The target is ubiquitin-like-specific protease ESD4 from Ananas comosus.

Target sequence: MAFVSSDVINAYQNLLKEAEGDKCIYTTSFLYQTLGTAMSPEMFLVDITQERINEAKYWFIPLFDFEHWHLLAVDLQGGKYLHLSSIKNPKYNAGFEKACKFIGNYLQEHFSDLFGRRGTRPVDWEMINLEDIPMQDQSNDCAIFLLAYEEYLQKGRNLDFCQKDMTRRRGEIAAEFLRLFDT

Starting binder sequence: NKEIKKKYKELMKVAWSLLKGNDDDEFKKEFIKRGKKALKKLKDDDDDDDDDDFEELMKLLKKAQ

Co-folded model of the target and the binder:
């Protein structure tokens, strides 16, 4: 099965956003690509309002390092940064921590009144590498795992999928895209 | 309109990238059905810029069949 590009991730995130309303914030994969470059990452954050930050369960940010898609899930209500990666390797931690620092500074700078009222500082939130989550085998399915993490977290479901589900999930995601022709 | 046609091409490419190598006939049948529908819509419009999109979509459908 082919490696899955950012186009699939970004397109499916739009479907997840539309299906569940404003329960979660989804940022394109392009934000992470701009960190540490001359491009301004804030151009991908223009729609982030205090109302959305205050009400959203999670803020999902796709990460890409060493040919691997992994996920930052910002727990906006619990005040912590969650790392979800379908491959367990410490080399992905630096990218996760870099993204957390950017998001923490962004939240602190732009929403200090909100988090001040909550008695917390986003720059101090714990960075957690989640354990006991579904892992891929030697496959090209990391993007499909990323989208499954987002979908299950958004719905409040236990992460009870596995590698055996990924071929079916590819078909289901493709079917969702194909249903857009019916409009 | 031109944006609808571009959307069809992008959606078909994205869907095929997910289905390539999948042996589930149900999803491939749906891909072929929607691809044929998209080709018909591209053919019915008089926009000359659609020739490359039409050819690319035809190639994708040939691979799926």

All structures here are computed, and every statement about binding rests on an assessment of those predicted interfaces, not on measurement.

Introduced into the starting binder, which is the first parent, L18Y+K20R+F27W+R34M produces a large loss in predicted binding. In the parent, L18 sits among target V4, V8, R170, I173, A174 and F177, and K20 grazes target M1. Binder F27 lies against target G171 and E172, while R34 contacts target L178 and F181 and forms a salt bridge with D182. The variant cannot be placed reliably. Crowding by the larger rings and removal of the salt bridge are both possible causes.

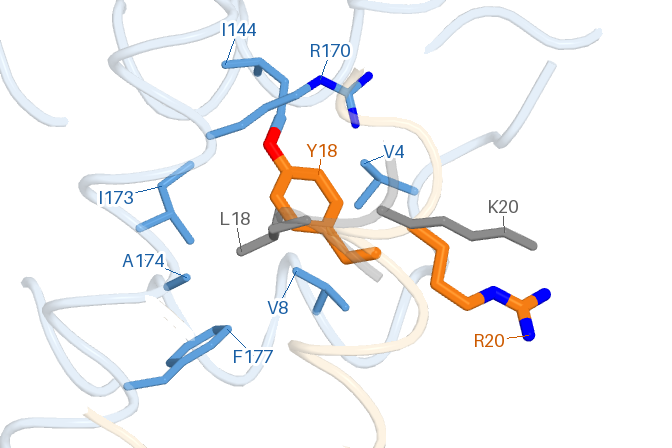
L18Y and K20R near target V8, R170, I173 and F177, with old side chains in gray, new ones in orange and target residues in blue. Only one of the repeated predictions is pictured each time, with dashes for its possible hydrogen bonds; the discussion ignores those that don't recur across predictions.

Introduce M12L+V14A+K20N+K41I and the result is no appreciable shift in predicted binding. Binder L12 keeps methionine's contact with target F181, and N20 remains peripheral. Binder A14 still reaches target F177 but not D7 or V8, I41 gives up a marginal contact with F181, and F27 loses target E172. These losses appear tolerable or offset, and the parent is retained.

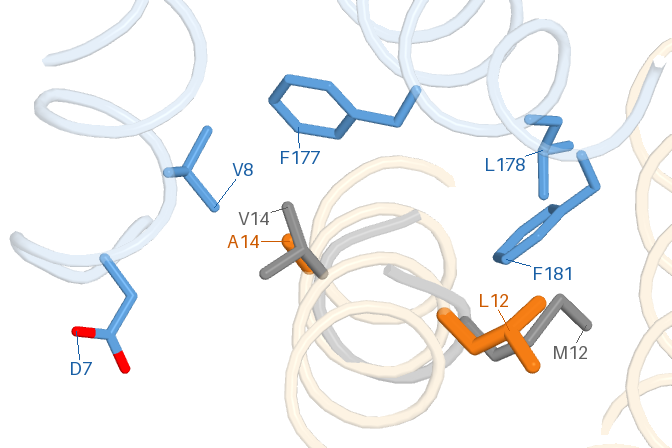
V14A and M12L with target D7, V8, F177 and F181.

Under L11Y+A15I+R34F+K41W, the binder's predicted affinity moves downward. In the parent, L11 meets target F177, L180 and F181, and A15 faces target A174 and L178. The variant adds bulk at both sites, removes the charge at 34 and puts a large ring at the peripheral position 41. Its placement is uncertain, and no single mutation can be blamed.

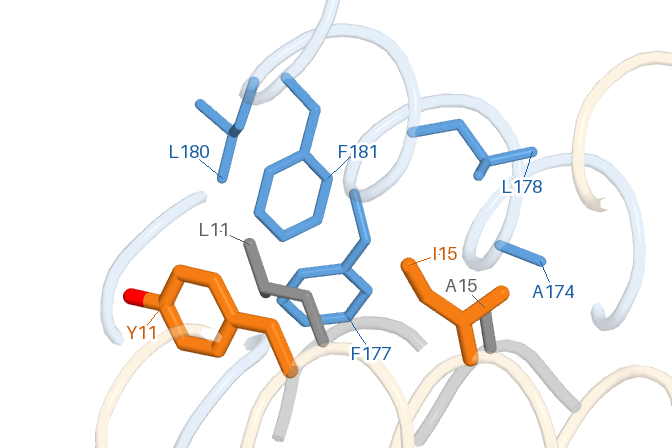
A15I and L11Y with target A174, F177, L178, L180 and F181.

L18F alone produces a large loss in predicted binding. Leucine's contacts in the largely nonpolar hollow between target V8, I173 and F177 give way to no dependable binding mode. Phenylalanine is also hydrophobic, so the site probably selects for size and shape as well.

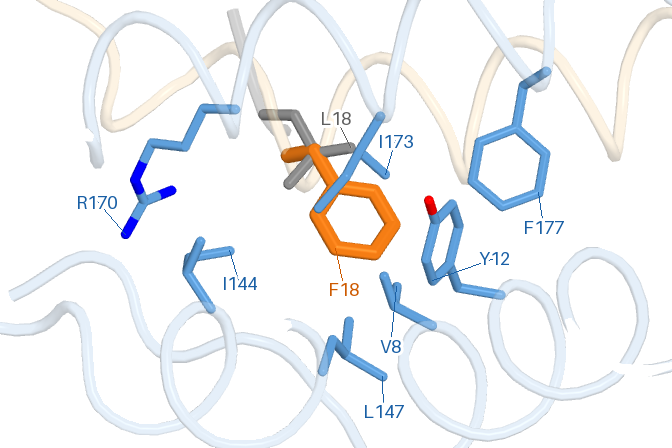
L18F with target V8, I144, R170, I173 and F177.

With A15P, the result is a steep decline in predicted binding. Alanine fits against target A174 and L178, whereas the proline variant has no well-defined position on the target. Proline lacks a backbone amide hydrogen and likely distorts the binder's first helix, which also carries L11 and L18.

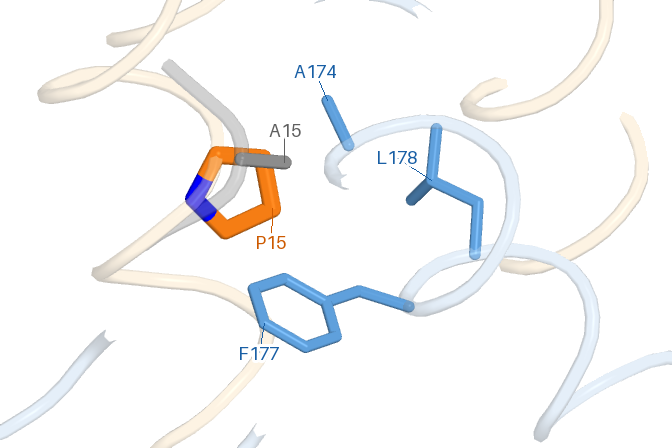
A15P with target A174, F177 and L178.

Under L18E, predicted affinity falls. The model no longer settles on an arrangement of the two chains. Burying a carboxylate where leucine meets target V4, V8, I173 and F177 is probably costly, even with target R170 nearby.

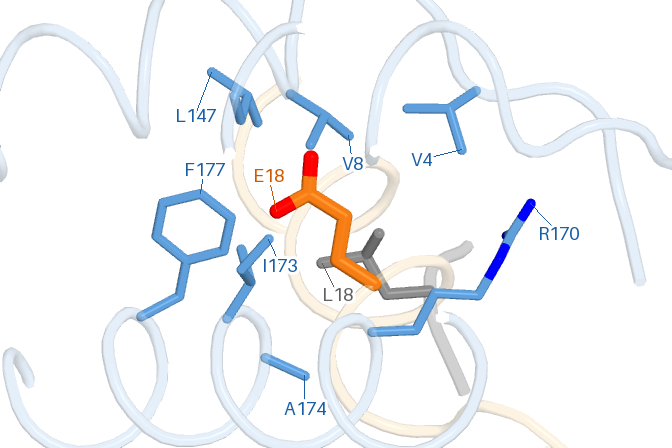
L18E, overlaid on the parent's pose, with target V4, V8, R170, I173 and F177.

Introduced into the parent, A15K produces a loss in predicted binding. The complex is again poorly determined. The close approach of binder A15 to target A174 and L178 seems to leave little room for a long, charged side chain.

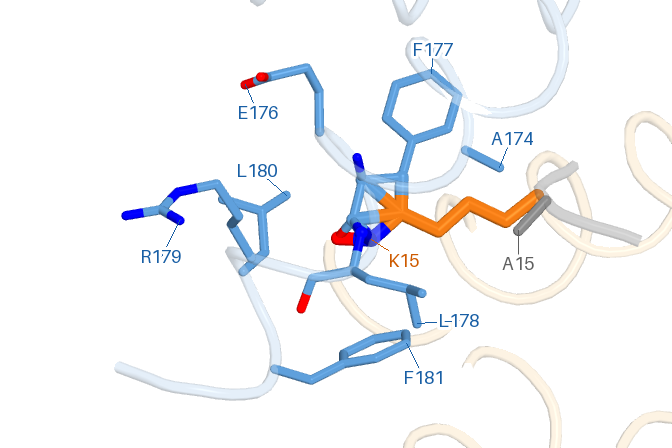
A15K with target A174, F177, L178 and F181.

Introduce L19D+K20Y+F31K+R34I and predicted binding declines sharply. Charges replace binder L19 and F31, which cover target A174 and L178 respectively, and isoleucine at 34 cannot pair with target D182. No trustworthy complex emerges. Charge on this nonpolar face is a plausible cause, although the mutations are not tested separately.

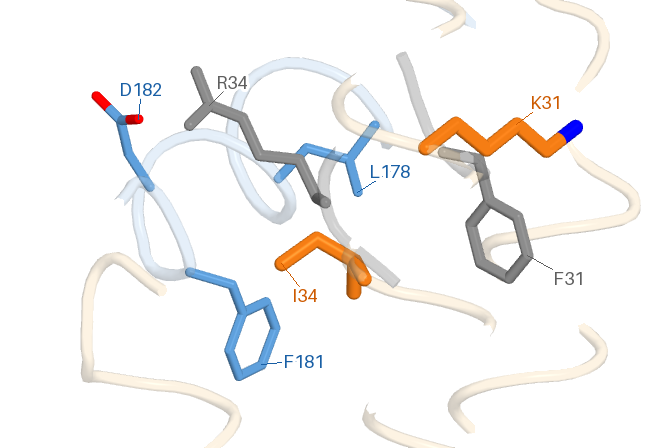
R34I and F31K with target L178, F181 and D182.

Under L11V+A15S+S17T+F31L, predicted affinity drops. The mutations shrink the binder side chains facing target F177, L180 and F181 (position 11) and L178 (position 31), and add a hydroxyl beside target A174 (position 15). Binder S17 is only at the fringe of the interface. The variant's docking is unresolved, but several small losses of nonpolar fit may add up.

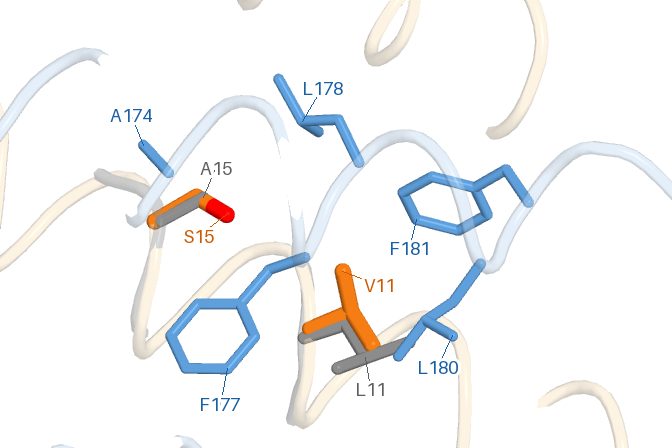
L11V and A15S with target A174, F177, L178, L180 and F181.

Y8F produces a loss in predicted binding. Binder Y8 rests against target F181, and the variant cannot be positioned with confidence. Only a hydroxyl is removed, and the parent's contacts do not explain why it matters.

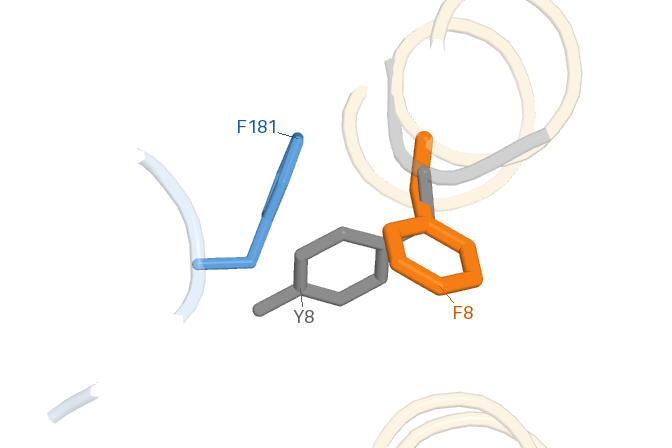
Y8F with target F181.

With E30F, the result is an improvement in predicted binding. Glutamate, on the binder's second helix, only brushes target L178, whereas phenylalanine lies against A175, L178 and R179. The ring probably extends the buried nonpolar surface along this target helix. This variant becomes the parent.

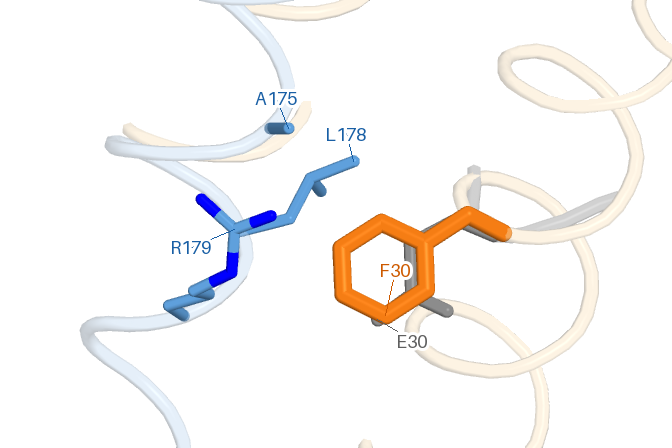
E30F with target A175, L178 and R179.

Under L11I, predicted affinity barely moves. Isoleucine keeps leucine's contacts with target F177, L180 and F181 and adds L178. The two isomers appear to fill the site about equally well, and the parent is unchanged.

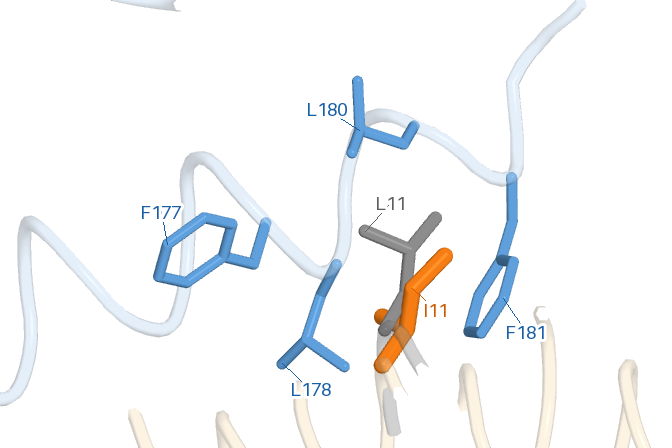
L11I with target F177, L178, L180 and F181.

Introduced into the parent, L11I+N22V+L57M+M58E produces a large gain in predicted binding. Binder I11 again adds target L178. In the loop after the binder's first helix, V22 gives up asparagine's hydrogen bond to the backbone of target T167, keeps M1 and gains R170. Positions 57 and 58, on the third helix, make no persistent target contact before or after, and binder K37 loses its salt bridge to target D182. Since L11I alone is neutral, the gain likely involves the other mutations, perhaps through nonpolar contact at 22 or an effect on the binder's fold. All four are carried forward.

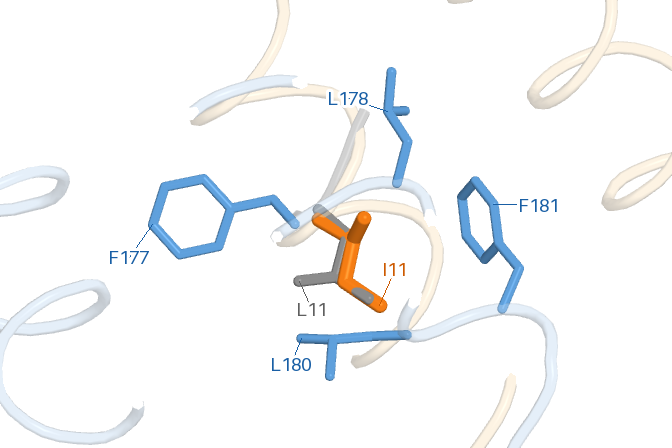
L11I, as part of the combined variant, with target F177, L178, L180 and F181.

Introduce I11A+L18P+F27M+K41Q and the result is a severe decline in predicted binding. Binder I11 loses most of the side chain that meets target F177, L178, L180 and F181, and F27 loses the ring that covers target G171 and E172. Position 41 has no lasting contact to lose. The variant has no credible pose. Proline at 18 may both vacate the hollow and disrupt the helix, but its effect is not isolated.

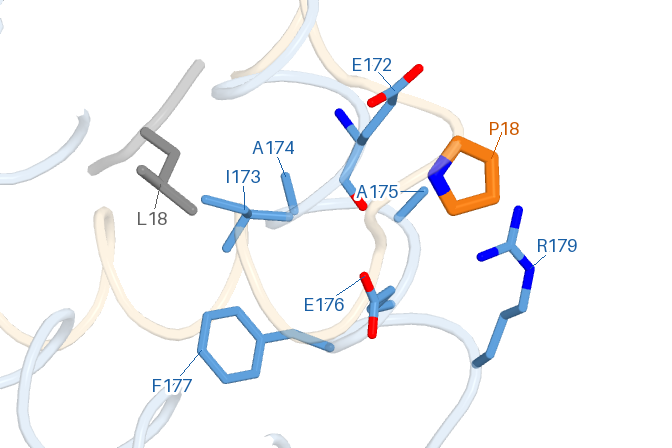
L18P, overlaid on the parent's pose, with target I173, A174 and F177.

Under V14L, predicted affinity moves upward. Leucine keeps valine's contacts with target D7, V8 and F177 and also reaches target A11. Together with the earlier tolerance of alanine in a combined variant, this suggests a site that accepts several sizes and has spare room for a longer side chain. The mutation is kept.

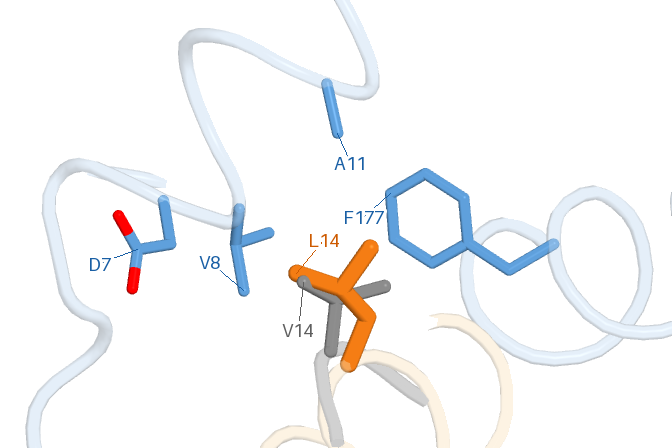
V14L with target D7, V8, A11 and F177.

The best design overall carries L11I+V14L+N22V+E30F+L57M+M58E. It is predicted to bind far better than the starting binder, with a confidently modelled interface.

Final binder sequence: NKEIKKKYKEIMKLAWSLLKGVDDDEFKKFFIKRGKKALKKLKDDDDDDDDDDFEEMEKLLKKAQ

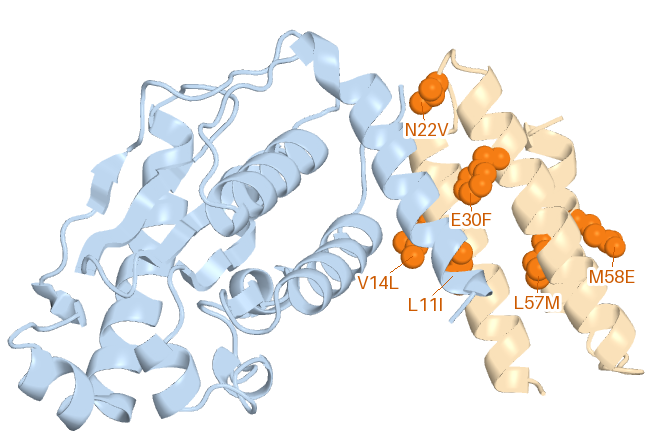
The final complex, with the target in pale blue, the binder in pale orange and side chains that differ from the start as orange spheres.

The predictions favor a mainly nonpolar binder face that covers the target helix from R170 to D182 and reaches across to target V4, V8 and A11. On the binder's first helix, they favor leucine at 18 in the hollow by target I173 and F177, alanine at 15 against A174 and L178, leucine at 14 toward A11, leucine or isoleucine at 11, and tyrosine at 8 beside F181. On the second helix, they favor phenylalanine at 30 over target A175 and L178.

The best design also has binder L19 on target A174, V22 on M1, F27 on G171 and E172, and F31 on L178. At the edge, binder R34 pairs with target D182 and binder K7 hydrogen-bonds to target T183. The individual contributions of these residues are untested. The predictions argue against an aromatic ring or acid at 18, proline or a long charged side chain at 15, and removal of the hydroxyl at 8.